# Designing a helical minibinder against an FHA domain protein

An arginine on a strand of the target meets three side chains of the starting binder at once: a glutamate, a serine and a methionine. Near it lie two more arginines and a patch of hydrophobic residues. The target is an FHA domain-containing protein from Gemmataceae, and the 92-residue minibinder faces it with helices 2 and 3. All structures and outcomes here are predictions, with no measured affinities behind them.

Target sequence: MRARLVSADGGPAIDLTKDMTLFGRDEDCDVRLEHKSVSKLHCVIVKTDGLLLLRDLGSTNGTRVNGQRVRRAALLPNDALAVANLKFVVKFGAELEKEDAEAGAKAKNDALAAQLRRNALPDVYPEPKTPKG

Starting binder: NNESIEETIARTRRLIREAKRLIREIKAMKGSSAKLVEIIEMVLESAEEFFEEKLADPSSPRNQEHIRNLAELALILVNMLKELREEDEKNQ

Predicted complex (target, then binder):
């Protein structure tokens, strides 16, 4: 399943290419969020073929889904996710495929190729592009 | 797939138990994986809580979908823990 976090403040999108994606200020995080309000180990998202499970890791400023501070959540398409003060919209499934068609062109045939993880990066930088799933 | 929901539930319970055992083994090794193992343990706790919530109505198609996804999540965690155990064993 392809999944993406779209920044609500115009920053770069975050593609969830790994089974488990760690968020925080720590250099070892998969998505390194260098902002004072973000804890070193802030939250984690685990992705399956039909579930995004969010777990807050005891963050100081909290992890919020649709405005509610959560310890854990099953994320839905179009959920508003806040990692401290950093705001994102969750995209996966049909919504993500619609956005890819608008951005770009090769929608249906590339879905099969995307299973090969052609551009997944193991590093913790926030700019990886999600291969189509 | 062709697995019944009862088989999925049983397999999920087995995977959660295996993950808990692996966490204990890796913590006893006192290797370099301690931080990541604690994160996985917190995820496993949340997955188990979510799984038990869905067992309240296992005939619900939506709850069955969640149970199947939680089985996959538990397998992901077990595989990560096995990899971490291997890495810590190499560094012994």
């Amino acid at each position: 399943m392809r999944a993406r976090l779209v920044s609500a403040d115009g920053g770069p999108a975050i593609d969830l290419t790994k089974d488990m994606t760690l968020f925080g200020r720590d250099e070892d995080c998969d998505v390194r969020l260098e902002h004072k309000s973000v804890s070193k180990l802030h939250c984690v998202i685990v992705k399956t073929d039909g579930l995004l499970l969010l777990r807050d890791l005891g963050s100081t400023n909290g992890t919020r889904v649709n405005g509610q501070r959560v310890r854990r959540a099953a994320l839905l398409p179009n959920d508003a996710l806040a990692v401290a003060n950093l705001k994102f919209v969750v995209k996966f499934g049909a919504e993500l495929e619609k956005e890819d068609a608008e951005a770009g062109a090769k929608a249906k045939n590339d879905a099969l190729a995307a299973q090969l993880r052609r551009n997944a990066l193991p590093d913790v930088y926030p700019e990886p592009k999600t291969p189509k799933g | 797939n062709n697995e019944s929901i009862e088989e999925t539930i049983a397999r999920t319970r087995r995977l959660i138990r295996e993950a808990k055992r692996l966490i204990r083994e890796i913590k006893a090794m006192k290797g370099s994986s301690a931080k990541l193992v604690e994160i996985i343990e917190m995820v496993l706790e949340s997955a188990e809580e979510f799984f038990e919530e869905k067992l309240a109505d296992p005939s619900s198609p939506r709850n069955q979908e969640h149970i199947r996804n939680l089985a996959e999540l538990a397998l992901i965690l077990v595989n990560m823990l096995k990899e971490l155990r291997e890495e810590d064993e190499k560094n012994q």

Each variant is compared with its parent, the best design so far. Mutations are always in the binder.

## 1. E45->Y, E53->L, E72->V

Binder E45 forms salt bridges with target R55 and R71, E53 pairs with target R72, and E72 touches target T48 and the D49 backbone. The variant scores far below the parent, with no reliable pose. Lost charge pairing is a plausible cause, though the three effects cannot be separated.

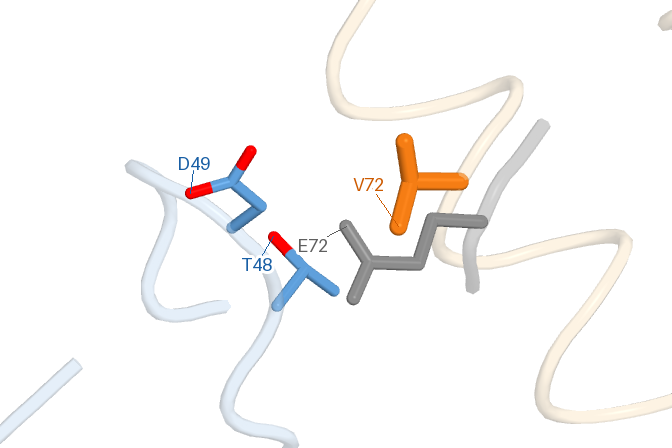
E72->V beside target T48 and D49, with the old side chain gray, the new one orange and target residues blue. Dashes in these pictures mark polar contacts in a single prediction; some don't hold up in repeat predictions, and the text doesn't count them.

## 2. T12->V, N69->H, E72->Q

Binder T12 has no steady target contact. N69 touches target G50 and L51, hydrogen bonding to the G50 backbone, while E72 meets T48 and D49 in the same target loop. This combination scores above the parent and replaces it.

H69 hydrogen bonds to target T48 and lies against D49, G50 and L51. Q72 keeps the backbone bond to target D49, and V12 stays out of contact. Broader loop coverage may help, as may removing a negative charge beside an aspartate.

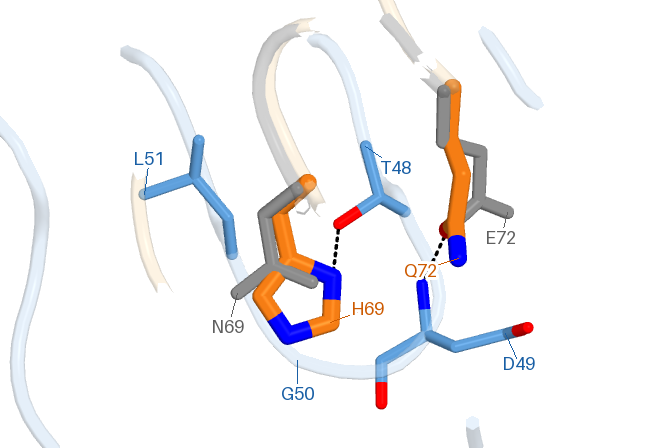
N69->H and E72->Q with target T48, D49, G50 and L51.

## 3. H69->Y

Binder H69, on helix 3, covers target D49 through L51 and bonds to T48. Tyrosine scores above histidine and is carried forward. It keeps the loop packing without the hydrogen bond, and binder L73 regains a contact with target T48. A broad ring seems to matter more here than that bond.

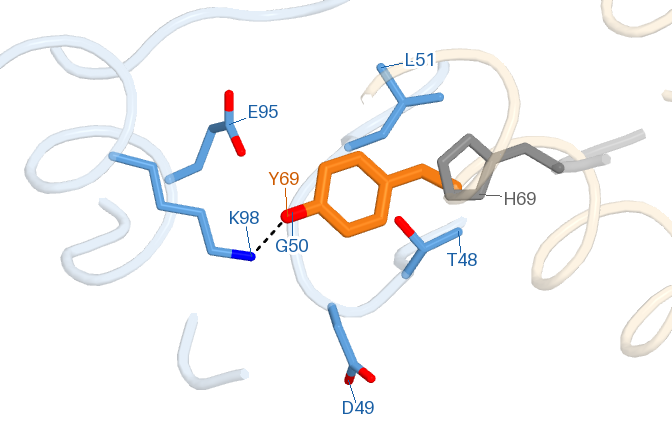
H69->Y with target residues T48 through L51.

## 4. Y69->G

This mutation removes the ring resting on target D49, G50 and L51. The result falls far below the parent. G69 only grazes target T48 and L51, while binder Q72 loses its hydrogen bond and L73 its contact with target T48. The ring probably steadies these neighbors, and glycine may also weaken the helix.

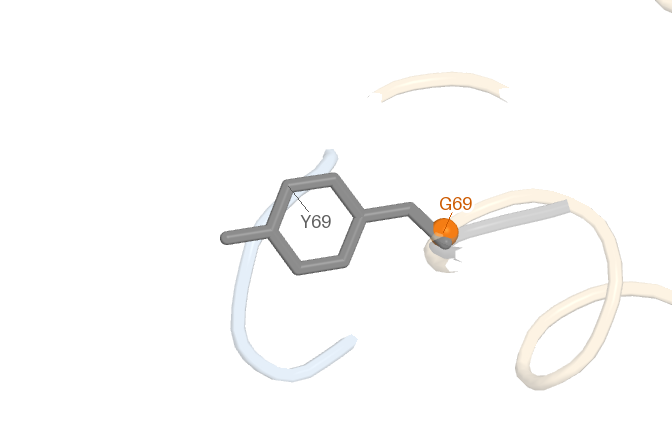
Y69->G, with the old binder laid onto the new pose.

## 5. K35->H, E65->R, M80->L

Binder K35 touches target L41, M80 touches target M20, and E65 has no steady partner. Together the mutations score far below the parent. L80 still reaches target M20, but H35 loses its contact, and binder V43, L70 and Q72 each lose an interaction. Such scattered losses suggest a shift in how the helices sit.

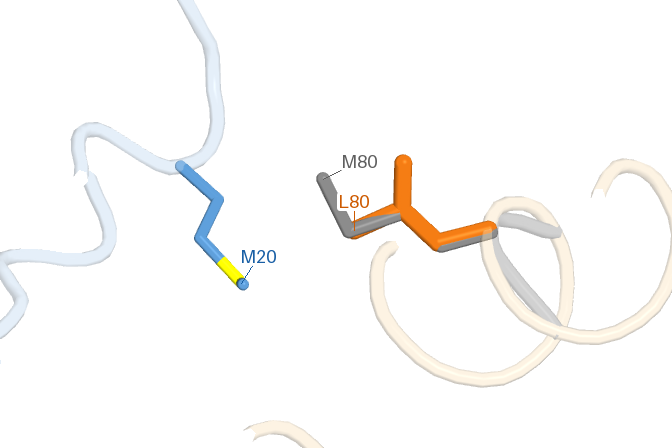
M80->L beside target M20.

## 6. S46->E, E53->F, R62->K

Binder S46 hydrogen bonds to target R55 and touches R72, the salt bridge partner of binder E53. Binder R62 makes no lasting contact. The variant scores far below the parent and yields no dependable complex. Crowding at position 46 or the missing charge at 53 could be responsible.

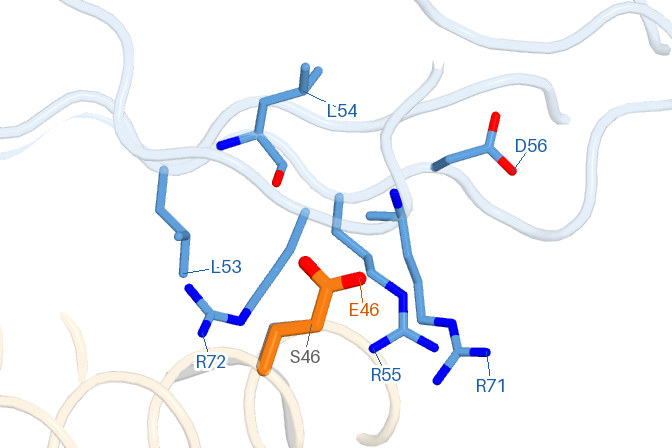
S46->E laid onto the parent's pose, near target L53, R55 and R72.

## 7. F50->A

The ring of binder F50 lies against target R72 and A74. With alanine, the design scores far below the parent, and its placement becomes uncertain. A methyl group probably leaves too little hydrophobic bulk to fill this space or support helix 2.

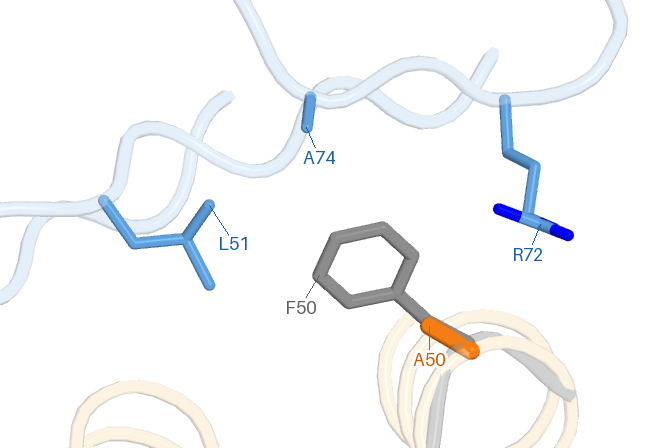
F50->A laid onto the parent's pose, with target L51, R72 and A74.

## 8. M42->L, R62->I, L73->H

Binder M42 rests on target R55 and L57, R62 has no steady partner, and L73 sits against target V46, T48 and L53. This set lands far below the parent, without a trustworthy pose. Polar histidine may suit the largely hydrophobic patch poorly, but it is not tested alone.

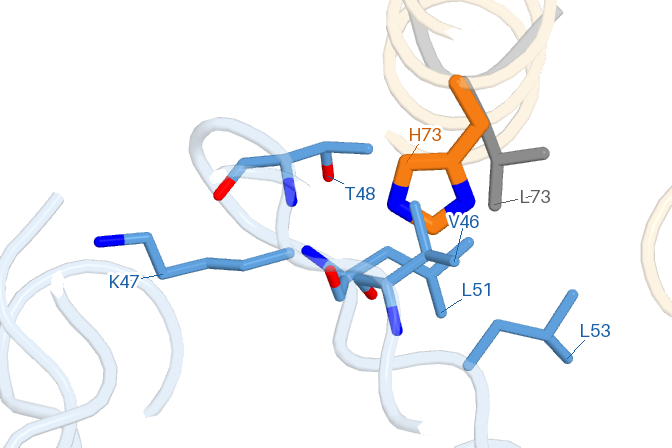
L73->H laid onto the parent's pose, near target V46, T48 and L53.

## 9. S46->F

Binder S46 is a small residue lying against target R55 and R72. Phenylalanine scores far below it, and no convincing pose emerges. The ring cannot replace serine's hydrogen bond and is probably too large for the space beside the arginines.

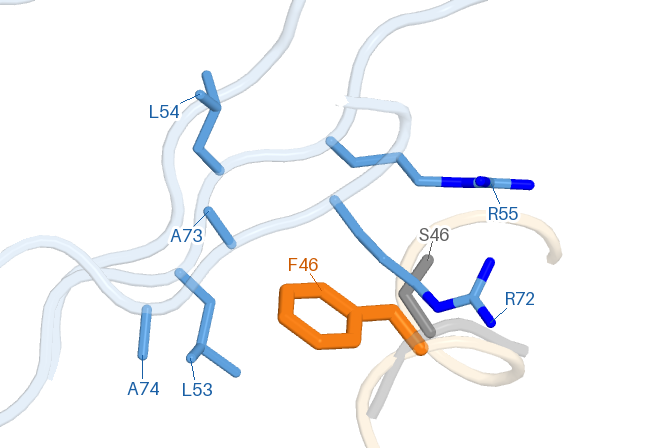
S46->F among target L53, R55, R72 and A74.

## 10. E53->R

Binder E53 pairs its carboxylate with target R72. Reversing the charge puts the variant far below the parent, with no settled placement. The likely reason is that repulsion between two arginines replaces an attraction.

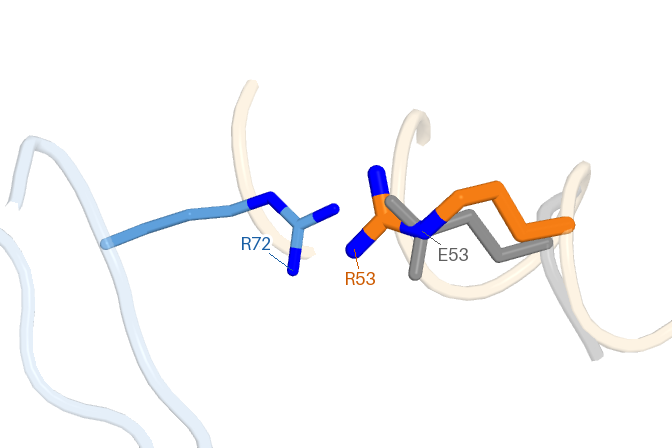
E53->R laid onto the parent's pose, beside target R72.

## 11. E65->N

Binder E65, on helix 3, makes no steady target contact. The variant scores below the parent. N65 has no partner either, yet binder L70, Q72 and L73 lose interactions with target L51, D49 and T48, respectively. The effect appears indirect, and contacts at position 65 do not explain it.

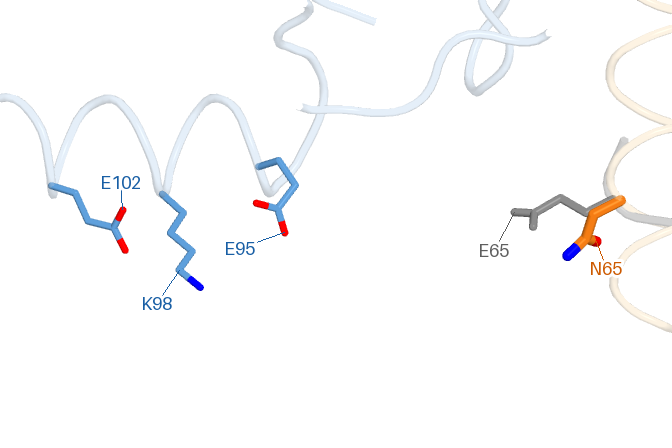
E65->N with target E95, K98 and E102.

## 12. M42->A, A47->E, E53->K

Binder M42 covers target R55 and L57, A47 brushes target L53, and E53 pairs with target R72. The outcome is far below the parent, and the complex cannot be modelled reliably. Each mutation offers a possible cause: less packing, a charge beside a leucine, and a lysine facing an arginine.

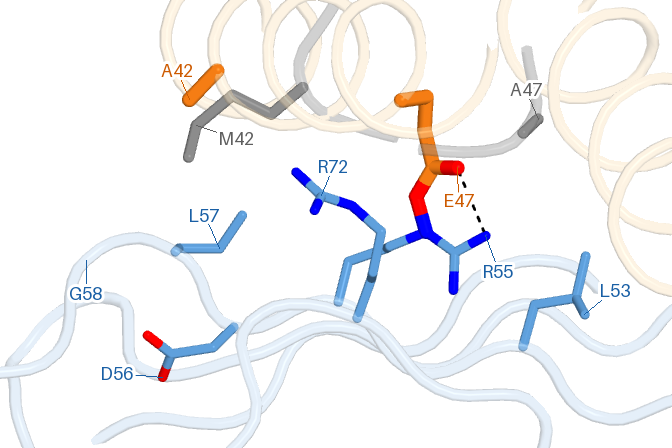
M42->A and A47->E with target L53, R55, L57 and R72.

## 13. S46->R, E49->G, L73->F

Binder S46 bonds to target R55, E49 pairs with target R72, and L73 contacts target V46, T48 and L53. These mutations score far below the parent, leaving no clear pose. Adding a positive charge and removing a negative one probably clashes with the target's arginines, and phenylalanine may add crowding.

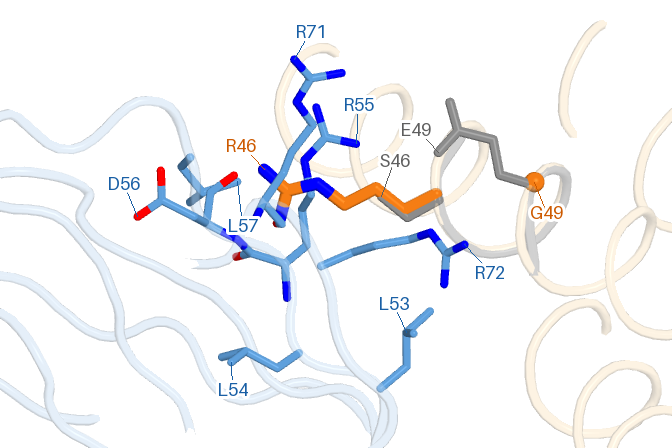
S46->R and E49->G laid onto the parent's pose, near target R55, R71 and R72.

## 14. V43->N

Binder V43 makes a hydrophobic contact with target V46. Asparagine scores far below valine, and the binder finds no definite position. The two are similar in size, so the likely cost is burying an amide without hydrogen bond partners.

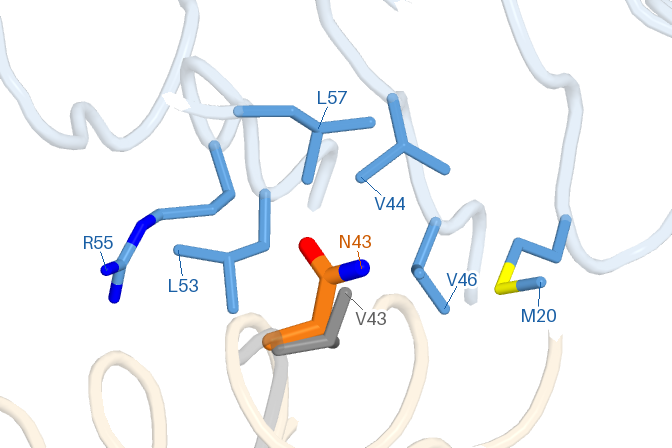
V43->N laid onto the parent's pose, near target M20, V44, V46 and L53.

## 15. F50->L

In the parent, binder F50 leans on target R72 and A74. The leucine variant scores above it and becomes the new parent. L50 makes only light contact with target L51, L53, R72 and A74, so the contacts do not explain the gain. Leucine may supply bulk that alanine lacks while suiting the helix better than phenylalanine.

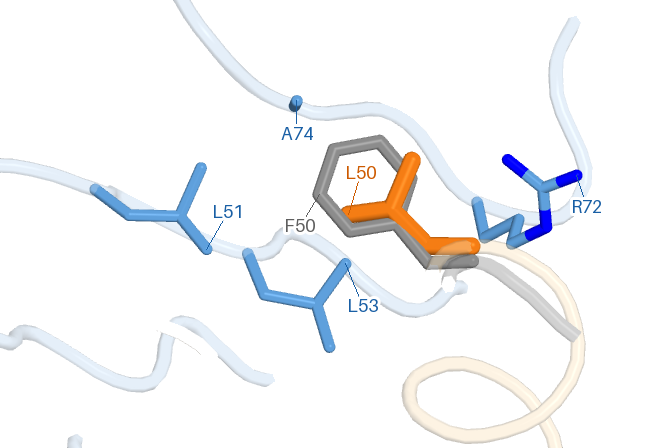
F50->L with target L51, L53, R72 and A74.

## 16. M42->Y, E53->Y, Q72->Y

Binder M42 lies on target R55 and L57, E53 pairs with target R72, and Q72 meets target T48 and D49. The three tyrosines score far below the parent and give no credible pose. The loss of the acid at 53 and the added bulk may both contribute.

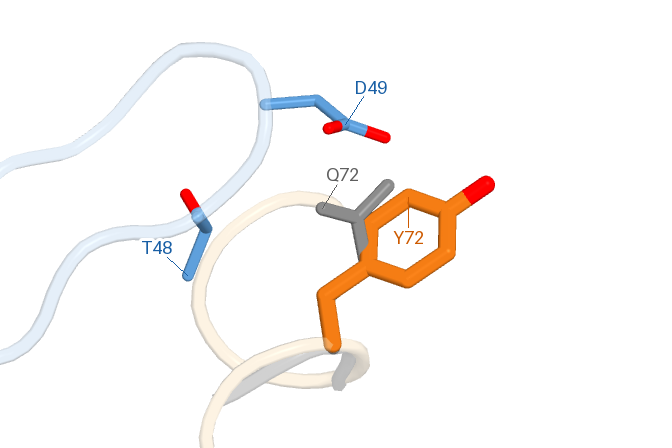
Q72->Y laid onto the parent's pose, beside target T48 and D49.

## 17. K35->R, E49->A, I76->V

Binder K35 touches target L41, E49 bridges target R71 and R72, and I76 rests on target D19. The variant comes out far below the parent.

R35 gains salt bridges to target D26 and D28, and V76 keeps its contact. However, A49 merely touches target R72, and binder E53 also loses its bridge to that arginine. New charge pairs elsewhere apparently do not make up for these losses.

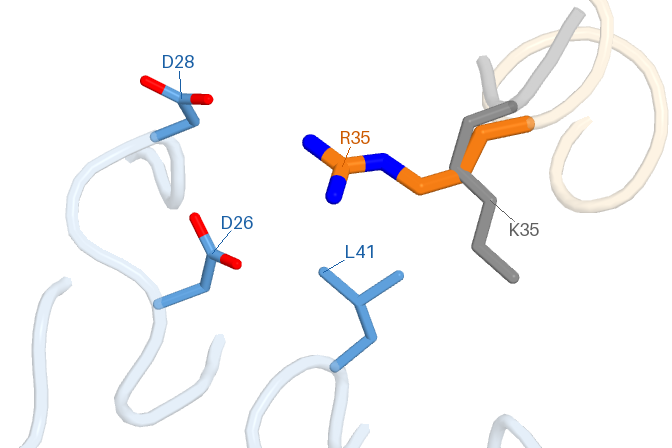
K35->R with target D26, D28 and L41.

## 18. I39->E, I40->Y, L50->A

Binder I39 contacts target L22 and L57, I40 contacts target M20, and L50 skims target L51, L53, R72 and A74. This variant scores far below the parent, with its pose unresolved. A charge between leucines is probably costly, and alanine at 50 already fares poorly in variant 7, but no single cause is isolated.

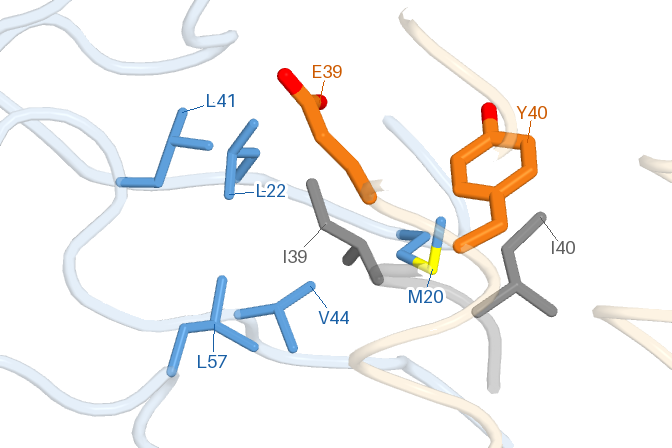
I39->E and I40->Y with target M20, L22 and L57.

## The final design and what the target favors

The best design is variant 15, which scores far above the start. It carries T12->V, F50->L, N69->Y (by way of histidine) and E72->Q, and its interface is predicted with confidence.

Final binder: NNESIEETIARVRRLIREAKRLIREIKAMKGSSAKLVEIIEMVLESAEELFEEKLADPSSPRNQEHIRYLAQLALILVNMLKELREEDEKNQ

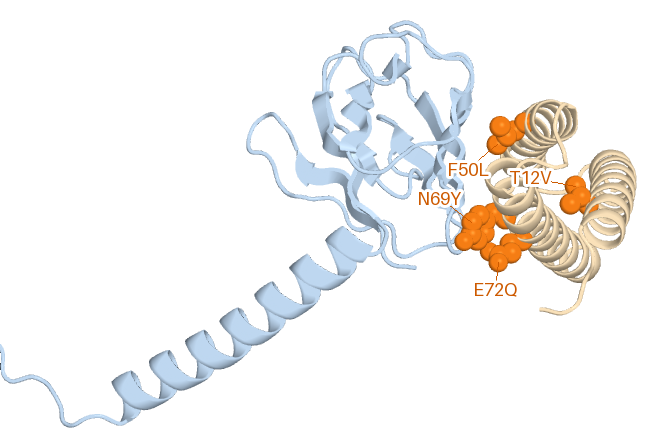
The final complex, with the target pale blue, the binder pale orange and side chains that differ from the start as orange spheres.

On helix 2, the predictions favor acids at binder positions 45, 49 and 53, facing target R55, R71 and R72, with a small hydrogen bonding serine at 46. Among the acids, only E53 is tested alone. Position 50 does best with leucine, followed by phenylalanine, with alanine far behind.

Binder I39, I40, M42, V43, L70, L73 and M80 cover the hydrophobic surface formed by target M20, L22, V46, L51, L53 and L57. Nonpolar side chains appear preferred here, most clearly at 43. On helix 3, the predictions favor tyrosine at 69 over the target loop from D49 to L51, with Q72 hydrogen bonding to the loop's backbone.

For predicted binding, the things to avoid are positive charges facing the arginines, bulk at 46, polar groups in the hydrophobic patch, and very small residues at 50 or 69.